Student: A lone tryptophan sits beside a tyrosine in a mostly helical site on this DUF4332 domain-containing protein from Cyanobacteriota. The binder is a nanobody, and numbering runs sequentially along each chain.

Target: MTDDRPMTVEFLQPEEAAQVNAALLSSQEKFLVRVTIYGLRSLRQISEETGLKIEAITPDLVASWIQRDPSIHQQVEVDANFATFFSNLVVSSIQPLRQISEENNTAISELTVEQVIAWYERQAKRRVEQK

Starting nanobody: QLQLVESGGGLVQAGGSMRLSCAASGTLDFYLVGWHRQAPGKQRELVARIMGEFASLDDSVKGRFTISRDNTKNTVYLQMNSLKVEDTAVYYCAAISGWELLLLGPWSYWGQGTQVTVSS

Predicted complex (target, then binder):
């Protein structure tokens, strides 16, 4: 194992992680679900702190918030490359969160972990059935 | 439009080494880049991927292949060591943005492919 870094960094609460682990998704898809769930929590908190709409939150704001987030600090010693990479992914989770919000007629701030997981399970199933 | 160009393929004897390059026409910041291969009569398979500094390799090539990137050249490399005849394939570089990745979208950009032939 030389240049292989793990993509499965745990940054969710234990109950959230258990729900994702039980989902009918591949390991890569489970990582993306974890990012989206973290995005749901982090973007909500940033929006409350700044007064910004979730869509206006920048990667710099997310990177700053992650540096202060005790839930991720202990599990991974974040270097600058990881922080930039992860912050950009978290901001990108706005895209699936918006779609999930529309499909469930539920504001992004009110989405549940179950709704996120169910959406991803449907997307993964559609990809398999289409090809 | 991001363009990807593979290079470095060719003929090599089993046990040998080869390095493939995937040069991008623009920044690969916030793209997942993957090396795929397609052997004759087989389906195309993802062999290695990298996003930022985070790399993952398929079990069939772990310990023999490594994937890396050079941000100053917008280039991703696949270093292949201890090559086997079954590694013979056309190798393709592909990229997907973080936005499309999180939507479980398909790989968005593909290179033309480069042939790797491992002789016994």
């Amino acid at each position: 194992m030389t240049d292989d870094r793990p993509m499965t960094v745990e940054f969710l609460q234990p109950e959230e992680a258990a729900q994702v682990n039980a989902a009918l998704l591949s390991s890569q898809e489970k990582f993306l679900v974890r990012v989206t769930i973290y995005g749901l929590r982090s973007l909500r908190q940033i929006s409350e702190e700044t007064g910004l709409k979730i869509e206006a939150i920048t990667p710099d704001l997310v990177a700053s918030w992650i540096q202060r987030d005790p839930s991720i600090h202990q599990q991974v010693e974040v270097d600058a490359n990881f922080a930039t990479f992860f912050s950009n992914l978290v901001v990108s989770s706005i895209q699936p969160l918006r779609q999930i919000s529309e499909e469930n007629n539920t504001a992004i701030s009110e989405l549940t972990v179950e709704q996120v997981i169910a959406w991803y399970e449907r997307q993964a199933k559609r990809r398999v059935e289409q090809k | 439009q991001l363009q990807l160009v593979e290079s470095g393929g060719g003929l090599v004897q089993a046990g040998g080494s080869m390095r493939l390059s995937c040069a991008a026409s623009g920044t690969l910041d916030f793209y997942l880049v993957g090396w795929h291969r397609q052997a004759p009569g087989k389906q195309r398979e993802l062999v290695a991927r990298i996003m930022g500094e985070f790399a993952s390799l398929d079990d069939s090539v772990k310990g023999r292949f490594t994937i890396s990137r050079d941000n100053t050249k917008n280039t991703v490399y696949l270093q292949m060591n201890s090559l086997k005849v079954e590694d013979t394939a056309v190798y393709y570089c592909a990229a997907i943005s973080g936005w499309e990745l999180l939507l479980l979208g398909p790989w968005s950009y593909w290179g033309q492919g480069t042939q790797v032939t491992v002789s016994s």

Tutor: Every structure and binding outcome here is a computed prediction, not a measurement. Each variant is compared with the parent, the best design so far.

Student: Is the variant with phenylalanine in place of Gly98 worse at binding than the parent?

Tutor: Yes, it is predicted to be far worse. In CDR3, Gly98 grazes the target's Leu89 and Ser92, whereas the variant has no reliable docking position. The ring may be hard to accommodate among this parent's other side chains.

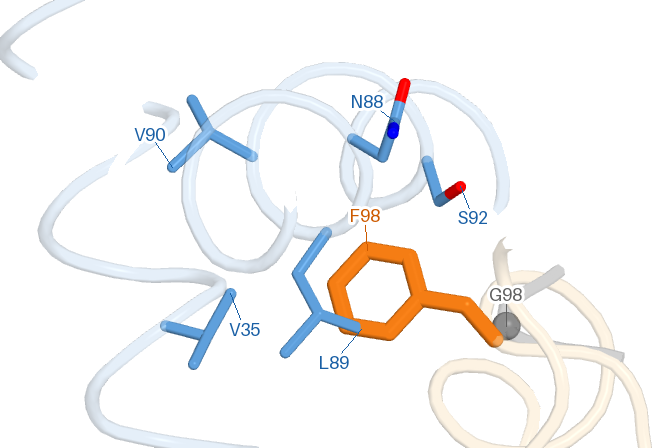
Phenylalanine (orange) in place of Gly98 (gray), overlaid on the parent's pose near target Leu89 and Ser92 (blue). Dashes in these pictures mark polar contacts in a single prediction; the text goes by what most predictions agree on, which may be fewer bonds.

Student: Can asparagine in place of Phe30, arginine in place of Glu53 and proline in place of Ala55 beat the parent?

Tutor: No, the prediction is a tie. Position 30 in CDR1 keeps target Asn88 but loses Leu89 and Ser92. In CDR2, Arg53 stays against target Asn81 and adds a salt bridge to Asp79, while position 55 remains unengaged. Gains and losses may cancel.

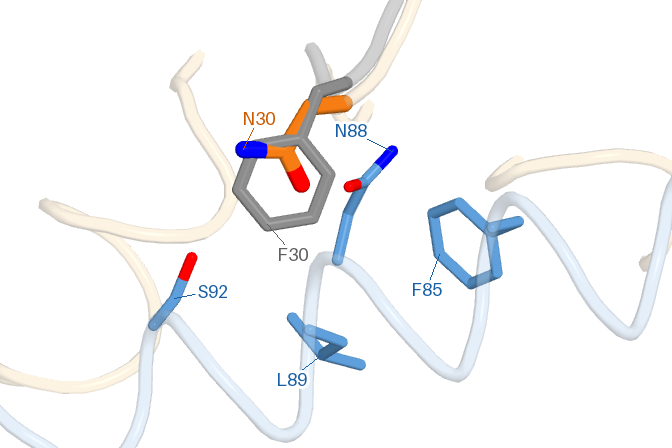
Asparagine in place of Phe30, with target Asn88, Leu89 and Ser92.

Student: Up, down or flat: binding with isoleucine in place of Leu101?

Tutor: Sharply down, as modelled. Leu101 in CDR3 rests on target Leu32, and with isoleucine no convincing complex forms. The two are alike in size and greasiness, so branching nearer the backbone is the likely problem.

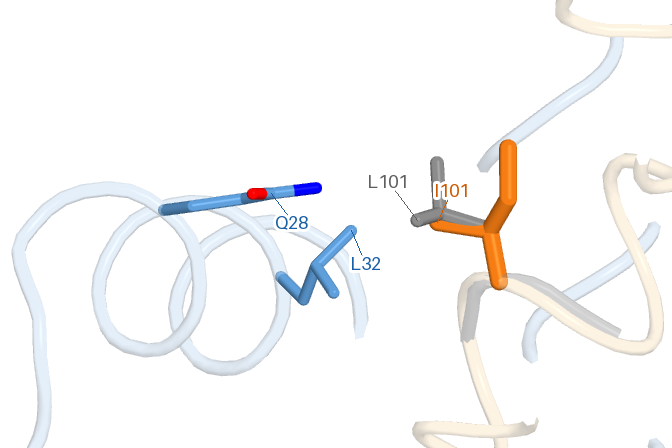
Isoleucine in place of Leu101, with target Gln28 and Leu32.

Student: Is binding worse with lysine in place of Arg49 and isoleucines in place of Leu102 and Leu103?

Tutor: Yes, it is predicted to be much worse, with no dependable fit. In the parent's CDR3, Leu102 nestles among target Leu32, Val35, Leu89, Ser92, Ser93 and Pro96, and Leu103 lies against Gln95, Pro96 and the tryptophan, Trp119. Arg49 in CDR2 only brushes target Gln28. Disturbed leucine packing is plausible, but no mutation is isolated.

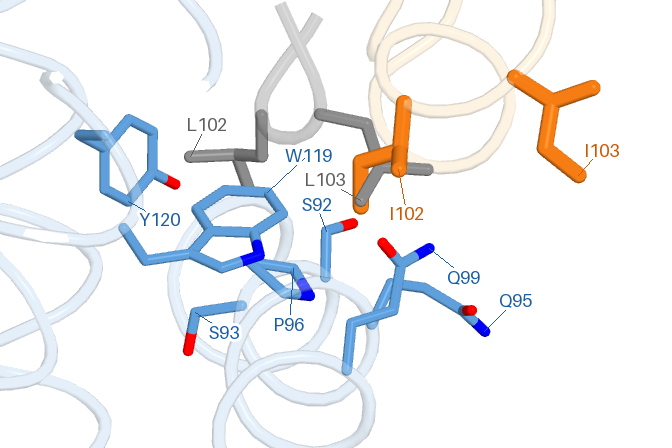
Isoleucines in place of Leu102 and Leu103, overlaid on the parent's pose near target Pro96 and Trp119.

Student: Can the variant with leucine in place of Phe54 and glycine in place of Leu102 out-bind the parent?

Tutor: No, it is expected to fall far short, and its placement is uncertain. Phe54 in CDR2 meets the target's aromatic Phe82 and Phe85. Removing that ring and the Leu102 side chain probably weakens separate hydrophobic patches at once.

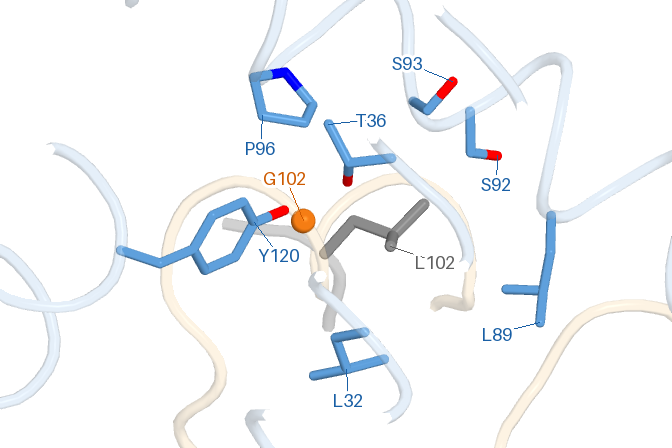
Glycine in place of Leu102, overlaid on the parent's pose near target Leu32, Leu89 and Pro96.

Student: Up, down or flat with tryptophan in place of Leu102?

Tutor: Far down in predicted binding, with no settled arrangement. Besides its side-chain packing, Leu102 makes a backbone hydrogen bond to target Tyr120. A bulky indole may not fit the hollow, displacing that backbone too.

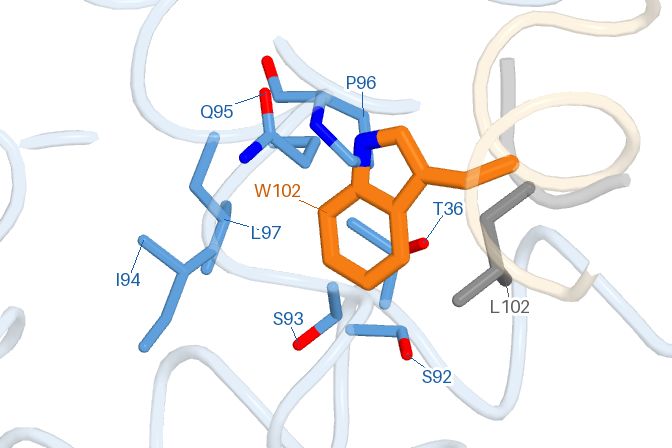
Tryptophan in place of Leu102, overlaid on the parent's pose near target Ser92, Ser93 and Pro96.

Student: Is the variant with proline in place of Arg49 and phenylalanine in place of Leu101 worse?

Tutor: Yes, far worse by prediction. The parent touches target Gln28 lightly and Leu32 firmly from these positions, but the variant cannot be placed reliably. Proline could distort the backbone, or the ring could fit poorly.

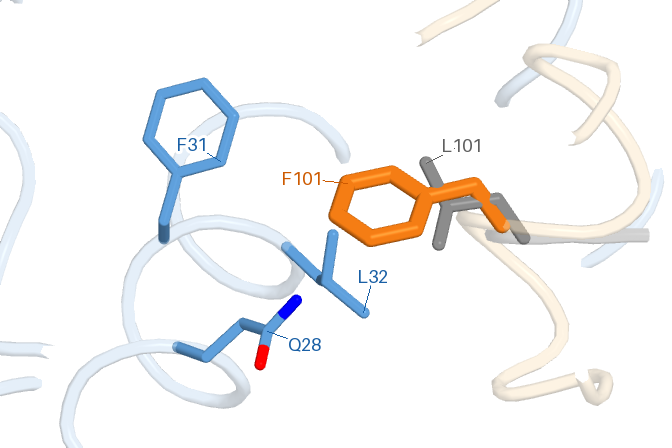
Phenylalanine in place of Leu101, with target Gln28, Phe31 and Leu32.

Student: Can proline in place of Phe54 and threonine in place of Leu57 improve on the parent?

Tutor: No, modelled binding falls far short, with no trustworthy complex. Leu57 in CDR2 has no lasting target contact, so suspicion falls on losing the ring against target Phe82 and Phe85, or on proline's rigidity. Threonine cannot be cleared, though.

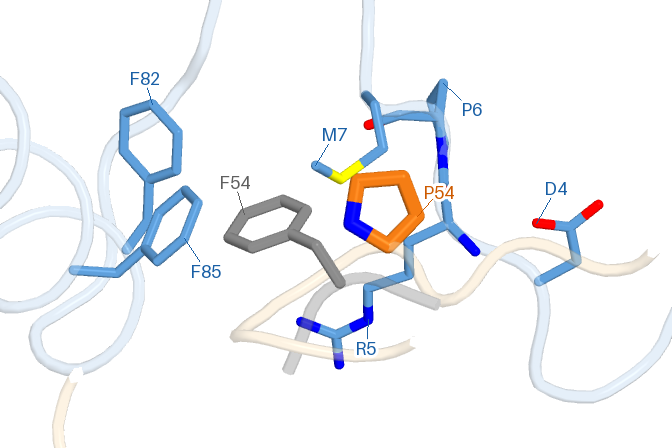
Proline in place of Phe54, overlaid on the parent's pose near target Pro6, Phe82 and Phe85.

Student: Up, down or flat with valine in place of Trp99?

Tutor: Up, in the prediction, and this variant becomes the parent. Both side chains at this CDR3 position lie against target Ser92 and Gln95, so the contacts don't explain the gain. A compact residue may sit more easily against that helix.

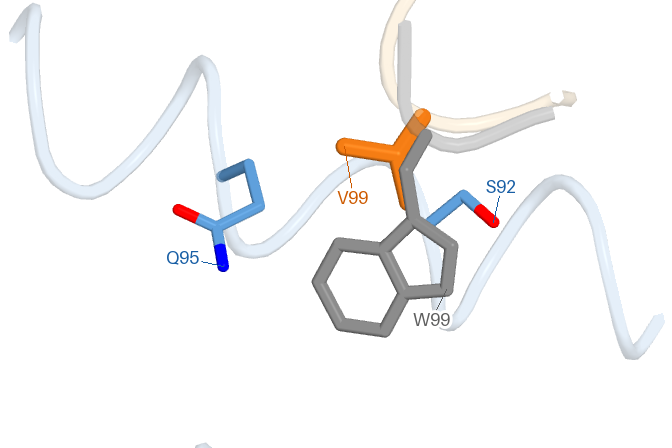
Valine in place of Trp99, with target Ser92 and Gln95.

Student: Is binding worse with arginine in place of Glu53, proline in place of Ala55 and tyrosine in place of Leu57?

Tutor: No, it is computed to be equivalent, so the parent stays. Position 53 trades a hydrogen bond to target Asn81 for a salt bridge with Asp79, while positions 55 and 57 still only skim the target's N-terminal loop. Binder Met51 loses target Leu89 and binder Phe54 loses target Phe85, perhaps offsetting the charge pair.

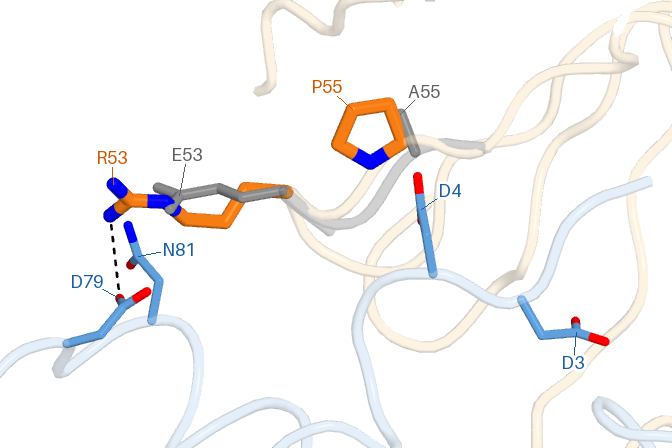
Arginine in place of Glu53 and proline in place of Ala55, with target Asp3, Asp4, Asp79 and Asn81.

Student: Can the variant with asparagines in place of Phe30 and Glu53 out-bind the parent?

Tutor: Yes, it is predicted to, and both mutations carry forward. Where Phe30 leans on target Asn88, Asn30 hydrogen-bonds to target Ser92. Asn53 gives up the hydrogen bond to target Asn81 and hardly reaches it. An amide at 30 may suit this polar stretch of helix, though removing the charge at 53 could also matter.

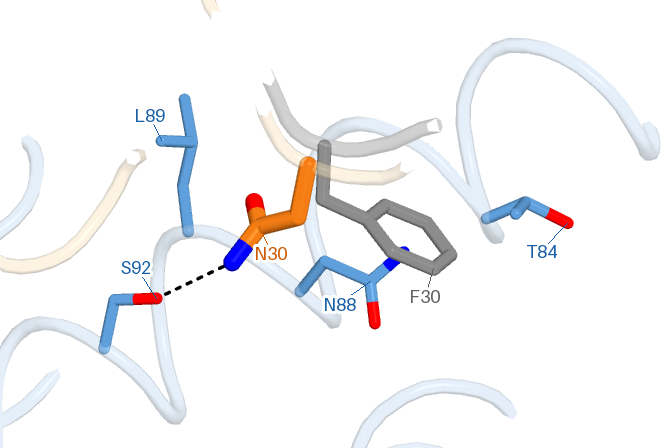
Asparagine in place of Phe30, with target Thr84, Asn88, Leu89 and Ser92.

Student: Up, down or flat with glutamine in place of the binder's Leu32, tyrosine in place of Phe54 and phenylalanine in place of Gly98?

Tutor: Up, as modelled, giving a new parent. Gln32 in CDR1 hydrogen-bonds to target Gln28, where leucine has no stable partner. Tyr54 keeps target Phe85 and exchanges Pro6, Asn81 and Phe82 for Arg5 and Met7. Phe98 covers target Phe85, Asn88 and Leu89. Meanwhile, binder Asn30 moves its hydrogen bond to target Asn88, and binder Met51 shifts from target Leu89 to Phe31.

Phe98 alone is very damaging in the starting design, so its effect seems to depend on its neighbours. Smaller residues at 30 and 99 may make room, but no variant isolates that.

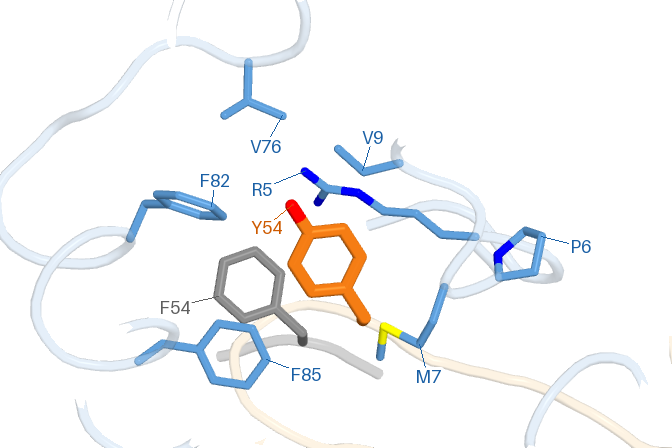
Tyrosine in place of Phe54, with target Arg5, Met7 and Phe85.

Student: Is the variant with tyrosine in place of Leu57 worse than this parent?

Tutor: No, expected binding is about equal, and the parent stays. Leucine grazes target Asp3 and Asp4, while tyrosine settles against Asp4, and binder Tyr54 picks up target Phe82. Extra contact evidently need not help.

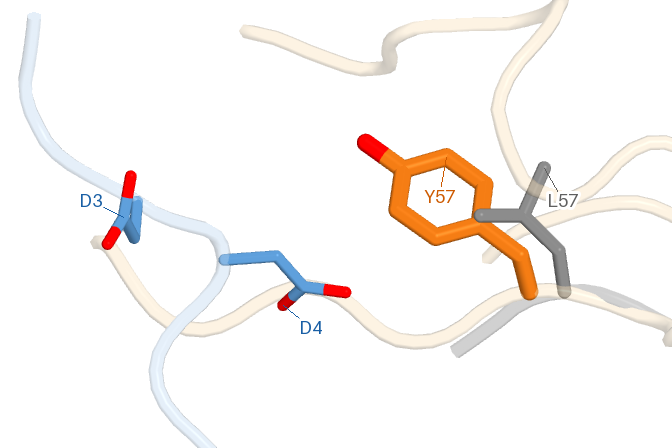
Tyrosine in place of Leu57, with target Asp3 and Asp4.

Student: Can arginines in place of Leu102 and Leu103, with tyrosine in place of Leu104, beat the parent?

Tutor: No, the prediction falls far short and offers no credible binding position. Leu102 and Leu103 cover largely nonpolar surface around target Pro96, and their CDR3 neighbour Leu104 rests on target Glu29, Tyr120, Gln123 and Ala124. Burying charges here is probably costly, though tyrosine may contribute.

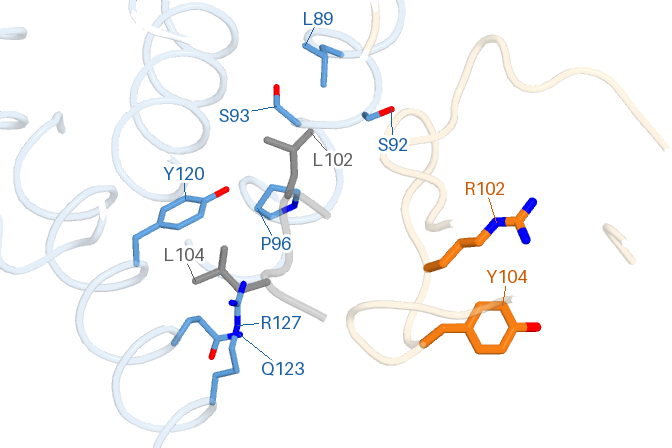
Arginine in place of Leu102 and tyrosine in place of Leu104, overlaid on the parent's pose near target Pro96, Tyr120 and Arg127.

Student: Up, down or flat with serine in place of Gln32, methionine in place of Phe98 and leucine in place of Val99?

Tutor: Steeply down, as computed. Ser32 loses the hydrogen bond to target Gln28, and Met98 keeps target Phe85 and Leu89 but loses Asn88. Leu99 retains valine's partners. Binder Asn30 and Leu102 also lose packing against target Asn88 and Pro96, respectively, and binder Arg49 approaches the target's likewise positive Arg127. The whole interface may have shifted.

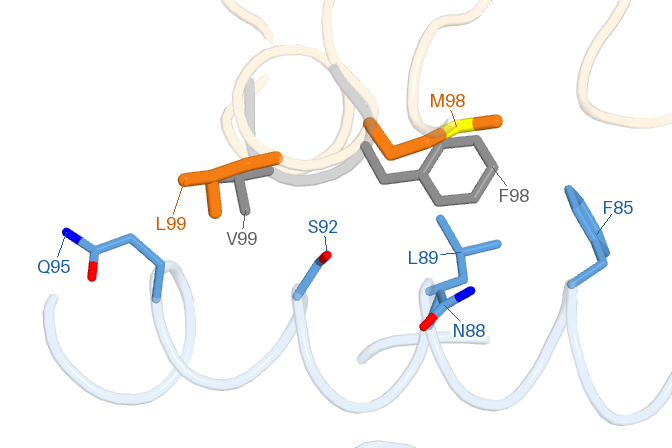
Methionine in place of Phe98 and leucine in place of Val99, with target Phe85, Asn88, Leu89, Ser92 and Gln95.

Student: Is binding worse with threonine in place of Asn30, histidine in place of Arg49 and valine in place of Ile50?

Tutor: No, it is predicted to be equivalent, and the parent stays. Thr30 touches target Asn88 without the hydrogen bond, binder positions 32 and 49 lose their hydrogen bonds to target Gln28, and position 50 in CDR2 loses a faint touch on target Met1. Those bonds appear dispensable here.

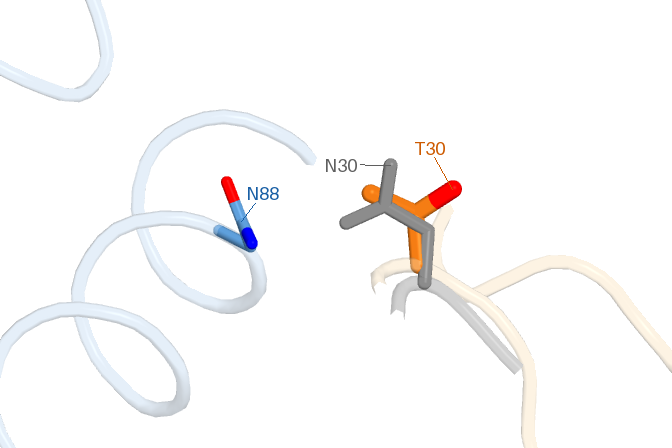
Threonine in place of Asn30, with target Asn88.

Student: Which design is best overall?

Tutor: The one carrying Asn30, Gln32, Asn53, Tyr54, Phe98 and Val99. It is predicted to bind far better than the start, with a confidently modelled interface.

Its sequence: QLQLVESGGGLVQAGGSMRLSCAASGTLDNYQVGWHRQAPGKQRELVARIMGNYASLDDSVKGRFTISRDNTKNTVYLQMNSLKVEDTAVYYCAAISFVELLLLGPWSYWGQGTQVTVSS

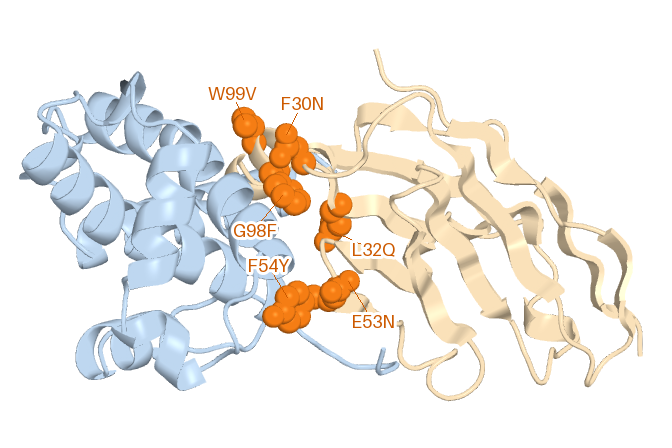
The final complex, with the target pale blue, the binder pale orange and side chains that differ from the start as orange spheres.

Student: What does this target want from a binder?

Tutor: The predictions favor a run of CDR3 leucines: Leu101 on target Leu32, Leu102 among target Val35, Leu89 and Pro96, Leu103 on target Trp119, and Leu104 on target Tyr120. The evidence is firmest at 101 and 102, since 103 and 104 change only alongside 102.

They also favor compact valine at 99 and, as a set, aromatic rings at 54 and 98 around target Phe85 with neutral polar residues at 30, 32 and 53. Variants adding a salt bridge to target Asp79 or packing at binder position 57 show no predicted gain. The predictions argue against isoleucine at 101, tryptophan at 102 and phenylalanine at 98 without accompanying mutations and, less directly, against removing the ring at 54 or putting charges into the leucine run.